# Side-chain changes in a minibinder for PTS sugar transporter subunit IIA

The target is PTS sugar transporter subunit IIA from Verrucomicrobiota bacterium.

Target sequence: MNRIREILLPEHILLDLKATSREEAVAAVADSLHGDPRIIDWPRFLNSLNECEHSGKINLALGLTLSHNRTRCVNSMVMAFGRMAEPIPCDPSAIRFIVIIGIPETMDADYLRLVGGLMRVFRDHELRQRLEKGEAPRDILDAFEQGEKKLGS

Starting minibinder: NLSIEEMGMDELIKLWDETDKEYAEAKSKKTRREILKRLWKIHDEIIKKTAEELREEEKRLKR

Modelled complex:
Amino acid sequence: MNRIREILLPEHILLDLKATSREEAVAAVADSLHGDPRIIDWPRFLNSLNECEHSGKINLALGLTLSHNRTRCVNSMVMAFGRMAEPIPCDPSAIRFIVIIGIPETMDADYLRLVGGLMRVFRDHELRQRLEKGEAPRDILDAFEQGEKKLGS
Amino acid sequence: NLSIEEMGMDELIKLWDETDKEYAEAKSKKTRREILKRLWKIHDEIIKKTAEELREEEKRLKR
Repeated sequence: MNRIREILLPEHILLDLKATSREEAVAAVADSLHGDPRIIDWPRFLNSLNECEHSGKINLALGLTLSHNRTRCVNSMVMAFGRMAEPIPCDPSAIRFIVIIGIPETMDADYLRLVGGLMRVFRDHELRQRLEKGEAPRDILDAFEQGEKKLGS
Repeated sequence: NLSIEEMGMDELIKLWDETDKEYAEAKSKKTRREILKRLWKIHDEIIKKTAEELREEEKRLKR
């Protein structure tokens, strides 16, 4: 079982991120993973994030963009989280949060459980407010952990 | 009786949880792969309905 706290490290949580486009923001959040030993081929990992056919993007209202990257370039799941200092204007809704998940090709079920937990956190108004207002990476991790405990994961 | 596209969010989440239990208990690789396909389908519908739900909430807040 993979808990968000085991996958999302404090150094991969960017608060008050500045960017002017979704692509710039995704790149900045992804770059926090540069050098993580769970990524065994950084250039290929980064390239696959940019290819929609091999990775998925989920643009939810209330400012969440989730990018997932199913790839051979990681040996375990990795995750990065970014919160924008100012929402980026974008259709259909401005971008406030970016989540990037790198997934080994053998861990689909673990990924689905992780994303299910993330969606339930973002649907929960109180937990979403904690993500909005958190001042340090630990505040973000605590909000996700609280949401996971409610889901029994 | 209902297709996954016709289910409400609560029903989809329950179906996902039940299907995930089947996945965890399955012993053969073939059975696990078949159940995983079902998990992905249910997951995709949950994501779609979540996006619709949050979009409607966002519209109400703008008014």

All structures and outcomes here are computed rather than measured, and may not reflect real binding.

## Trial 1: A51S and L54E

The predicted effect of A51S with L54E on affinity is detrimental. In the binder's second helix, L54 packs against target A61 and L62, while A51 grazes target L60 and A61. The variant has no reliable pose. Both changes bring polar groups to a nonpolar patch, a plausible cost, but their shares cannot be separated. The starting design remains the incumbent.

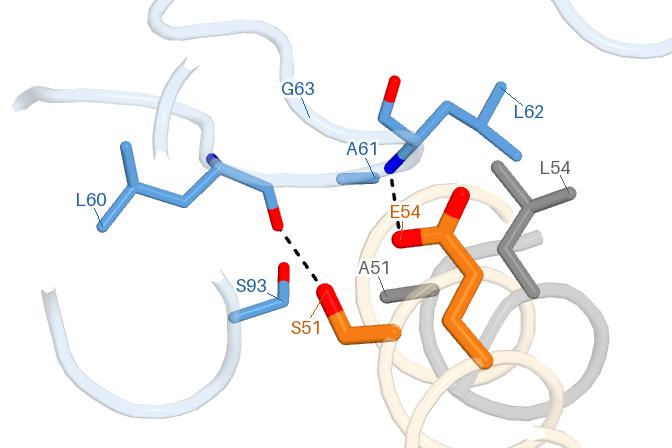
A51S and L54E near target L60, A61 and L62, with old side chains gray, new ones orange and target residues blue. Throughout, dashed lines are the polar contacts of just the one model drawn; the text goes by what most predictions agree on, which may be fewer bonds.

## Trial 2: M9Y and E57I

Modelled with the target, the M9Y, E57I variant is seemingly a weaker binder. On the first helix, Y9 rests against target R123, which M9 only brushed. On the second, I57 packs against target L62 but gives up the salt bridge from E57 to target R128. Binder L54 and E58 also gain contacts, yet the lost charge pair may outweigh these gains. Neither change is kept.

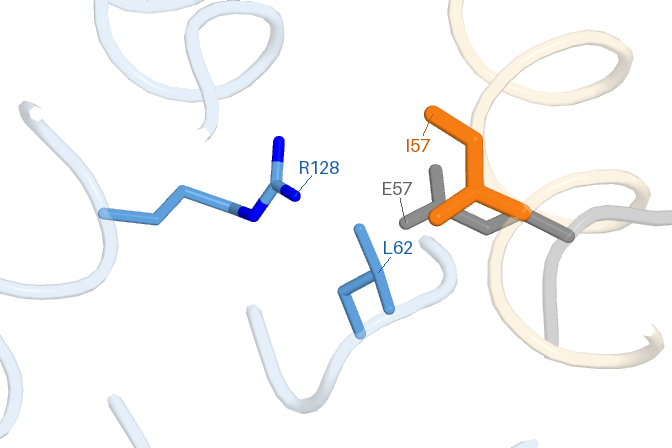
E57I beside target L62 and R128.

## Trial 3: L54M

The L54M variant is predicted to bind more weakly than the incumbent. Methionine keeps leucine's contacts with target A61 and L62 and adds L60, so the contacts do not explain the loss. Perhaps branched, less flexible leucine fits better. L54 stays.

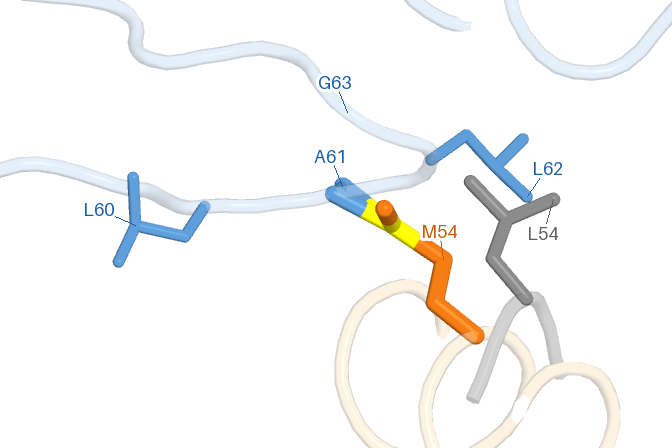
L54M beside target L60, A61 and L62.

## Trial 4: N1S

With N1S, the predicted grip on the target neither tightens nor loosens. Neither asparagine nor serine at the binder's N-terminus makes lasting contact with the target. The incumbent stands.

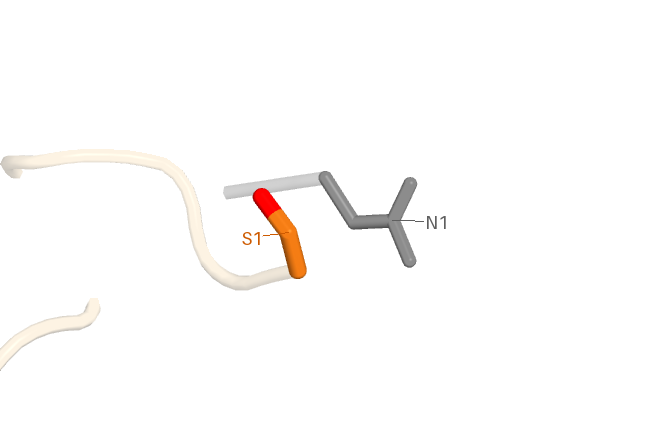
N1S, with no target residue near enough to draw.

## Trial 5: Y23I

Y23I is predicted to be strongly unfavorable for binding. Y23, on the first helix, lies against target A109, and with isoleucine the complex cannot be placed confidently. A broad ring may cover this small target side chain in a way that shorter isoleucine cannot. Y23 is retained.

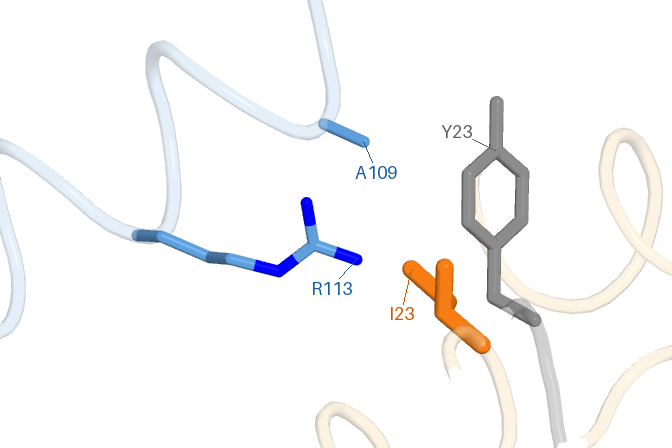
Y23I near target A109 and R113.

## Trial 6: L36I and E58S

The expected effect of L36I with E58S is severely detrimental. Both lie on the second helix: L36 packs against target D108 and A109, while E58 skims target A61, L62 and S93. No dependable pose emerges. Isoleucine branches closer to the backbone than leucine and may fit poorly, but this pair alone cannot assign the cost. Both changes are dropped.

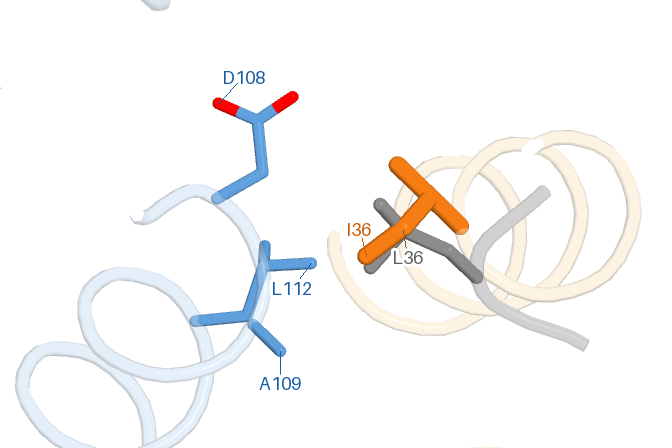
L36I near target D108, A109 and L112.

## Trial 7: E58S

With E58S alone, the modelled binder appears weaker. Its pose is again uncertain, and glutamate's light contacts with the target loop offer little explanation, though serine has less reach. The loss is smaller than in trial 6, suggesting that L36I adds a cost of its own there. E58 stays.

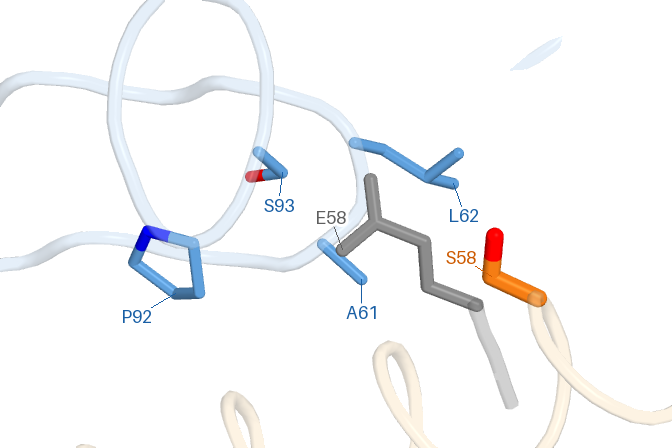
E58S near target A61, L62, P92 and S93.

## Trial 8: E57R

The E57R variant is expected to bind far more weakly than the incumbent. It replaces the acidic partner of target R128 with another positive charge, and no trustworthy pose results. Losing the salt bridge fits both this trial and trial 2, and repulsion may add to the cost here. E57 stays.

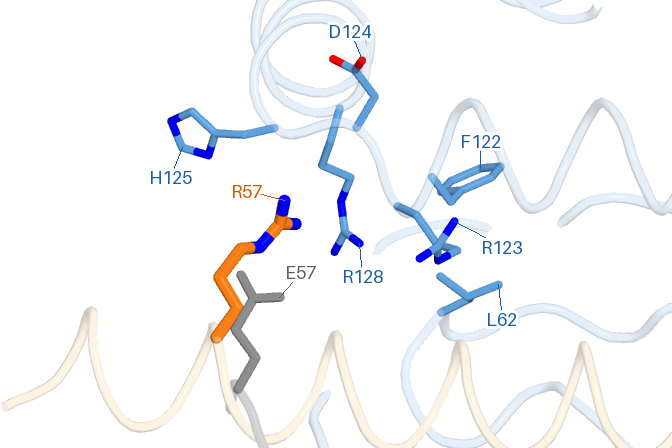
E57R near target L62, R123, H125 and R128.

## Trial 9: T50A and E58F

With T50A and E58F, the predicted grip loosens sharply. T50, on the second helix, packs against target R123, and alanine offers less surface. Phenylalanine puts a bulky ring where E58 skims the target loop. Either could be responsible, and the pose is too uncertain to show new contacts. The incumbent is unchanged.

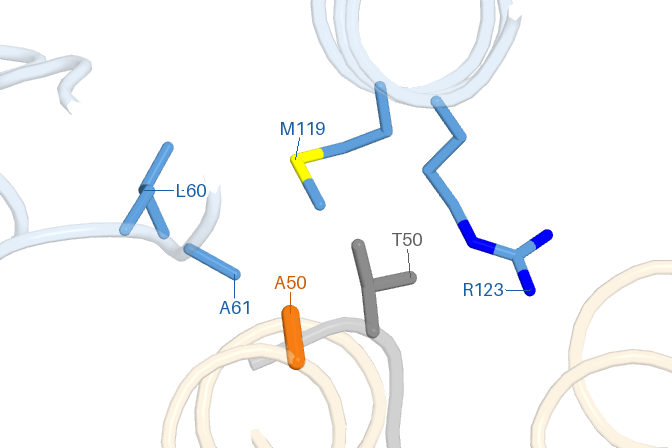
T50A near target M119 and R123.

## Trial 10: I13F

I13F is predicted to be strongly favorable for binding. On the first helix, I13 only grazes target R120 and R123, whereas F13 packs against target G116 and R120. Glycine has no side chain, so it probably leaves a hollow in the target helix that the ring can fill, flanked by arginine's hydrocarbon stem. Binder I46 also gains contact with target M119. This variant becomes the incumbent.

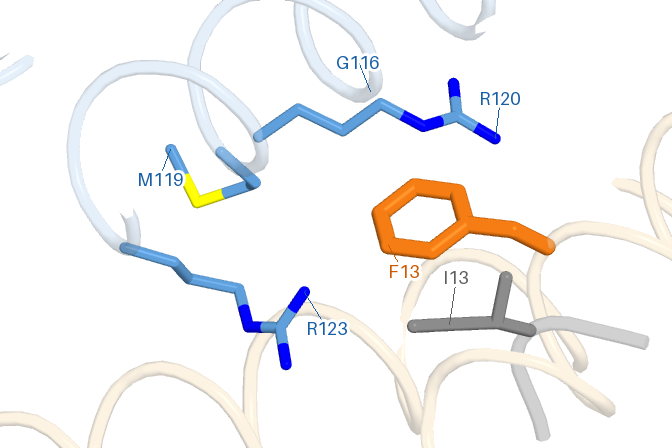
I13F among target G116, M119, R120 and R123.

## Trial 11: W16F

The computed effect of W16F on affinity is beneficial. Both rings pack against target L112 and R113, so the contacts leave the gain unexplained. The smaller ring may sit more comfortably one helical turn from binder F13. The new incumbent carries F13 and F16.

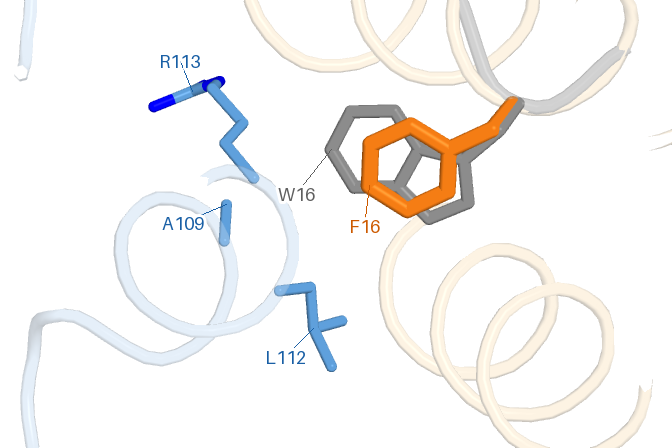
W16F beside target A109, L112 and R113.

## Trial 12: W40R and H43V

In the model, the W40R, H43V variant looks like a stronger binder. On the second helix, W40 hydrogen-bonds to target D108 and packs against D108, Y111 and L112; R40 trades these contacts for a salt bridge to D108. V43 keeps histidine's contacts with target L112 and V115, and binder I47 gains contact with V115. Arginine suits an acidic partner and valine a nonpolar patch, but neither can be credited alone. Both join the incumbent.

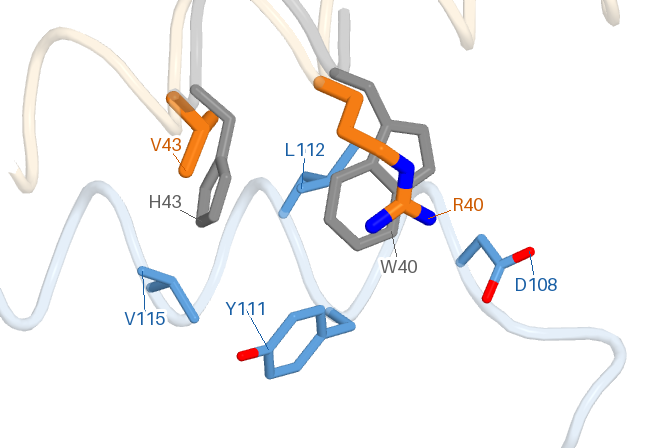
W40R and H43V beside target D108, Y111, L112 and V115.

## Trial 13: M9E

The M9E variant is expected to bind much more weakly than the incumbent. M9 now packs against target R123, and glutamate keeps that contact while adding a salt bridge. Binder D17 also pairs with target R120, and binder L54 and R55 gain contacts. However, binder E57 loses its packing against target L62, and binder E58 loses both its contact with target A61 and its hydrogen bond to the L62 backbone. The new charge pairs may come at the price of a poorer fit along this loop. M9 stays.

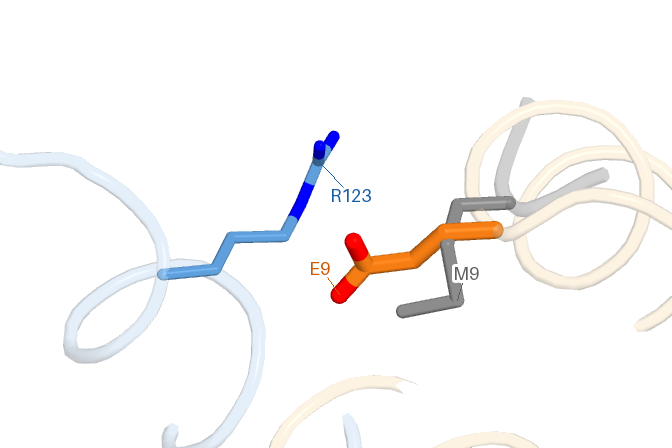
M9E beside target R123.

## Trial 14: E57S

With E57S, the modelled grip loosens greatly. In the incumbent, E57 packs against target L62 and pairs with target R128; serine holds neither. Binder L54 loses target L60, and binder E58 again loses A61 and its hydrogen bond to L62, although binder D17 pairs with target R120. Serine cannot repel R128, which suggests that glutamate's reach and charge are valuable in themselves. E57 is retained.

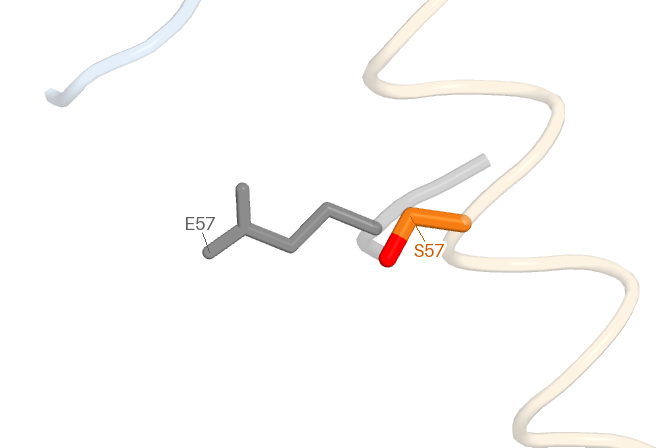
E57S, with the old binder laid onto the new pose and no target residue near enough to draw.

## Trial 15: R60Y

R60Y is predicted to be roughly neutral for binding. Near the end of the second helix, neither side chain holds onto the target. The salt bridge from binder R40 to target D108 disappears at no evident cost, a reason not to credit it with the gain in trial 12. The incumbent stands.

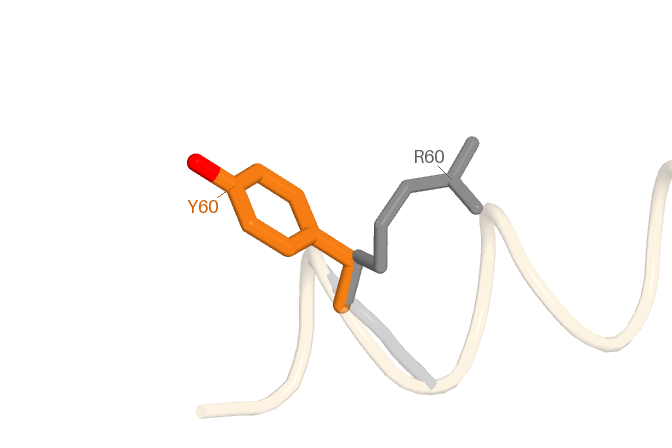
R60Y, with no target residue near enough to draw.

## Trial 16: L36P and R55L

The expected effect of L36P with R55L is heavily detrimental. L36 packs against target D108 and A109, whereas proline only brushes A109 and L112. R55 grazes target A61 and P92, while leucine makes no lasting contact. Binder F13 gains target M119 and binder D17 pairs with target R120, but binder E58 loses its hydrogen bond to target L62. Proline lacks a backbone NH and may distort the second helix, though R55L could contribute too. Neither is kept.

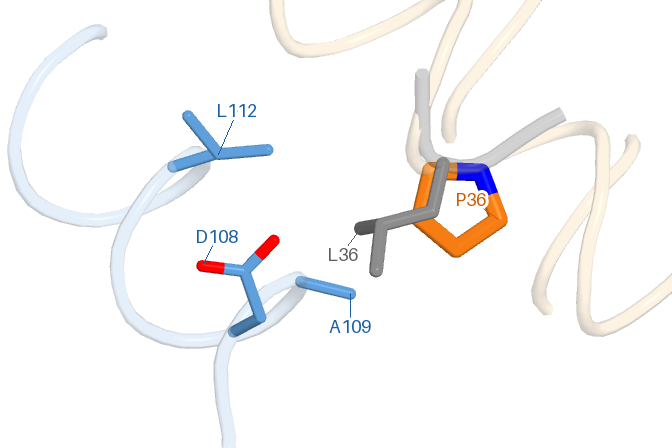
L36P near target D108, A109 and L112.

## The final design

The best design carries I13F, W16F, W40R and H43V. It has a confidently modelled interface and is predicted to bind far better than the start.

Final minibinder: NLSIEEMGMDELFKLFDETDKEYAEAKSKKTRREILKRLRKIVDEIIKKTAEELREEEKRLKR

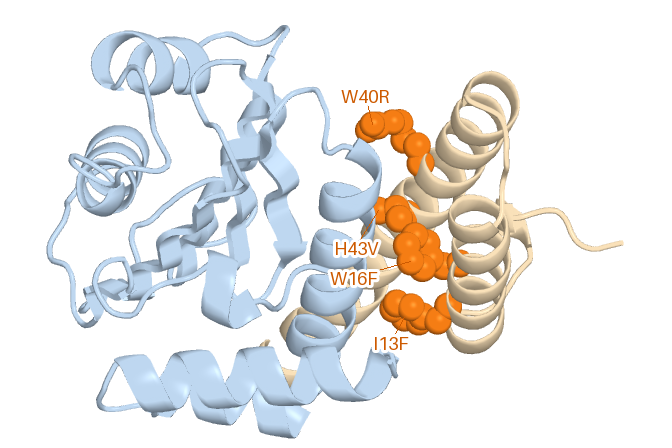
The final complex, with the target pale blue, the binder pale orange and side chains that differ from the start shown as orange spheres.

## What this target wants from a binder

Along the target helix bearing L112, V115, G116 and M119, the predictions favor well-fitted nonpolar side chains. Binder position 13 gains most from phenylalanine over G116, and position 16 prefers phenylalanine to tryptophan. Y23 and L36 cover target A109, while V43, I46 and I47 continue the nonpolar surface. V43 is supported only together with R40, which faces target D108.

At the target's L60 to L62 segment, the predictions favor keeping binder L54 and glutamates at 57 and 58. E57 pairs with target R128, and E58 hydrogen-bonds to the L62 backbone. Binder D20 and E53 pair with target R113 and R123, although neither is varied here.

The predictions disfavor removing or reversing the charge at 57, shortening E58, replacing Y23 with isoleucine and, less certainly, altering L36. They also warn against adding contacts for their own sake: M54 touches more of the target and E9 adds a salt bridge, yet both are expected to weaken binding. Binder positions 1 and 60 seem indifferent to the changes tried.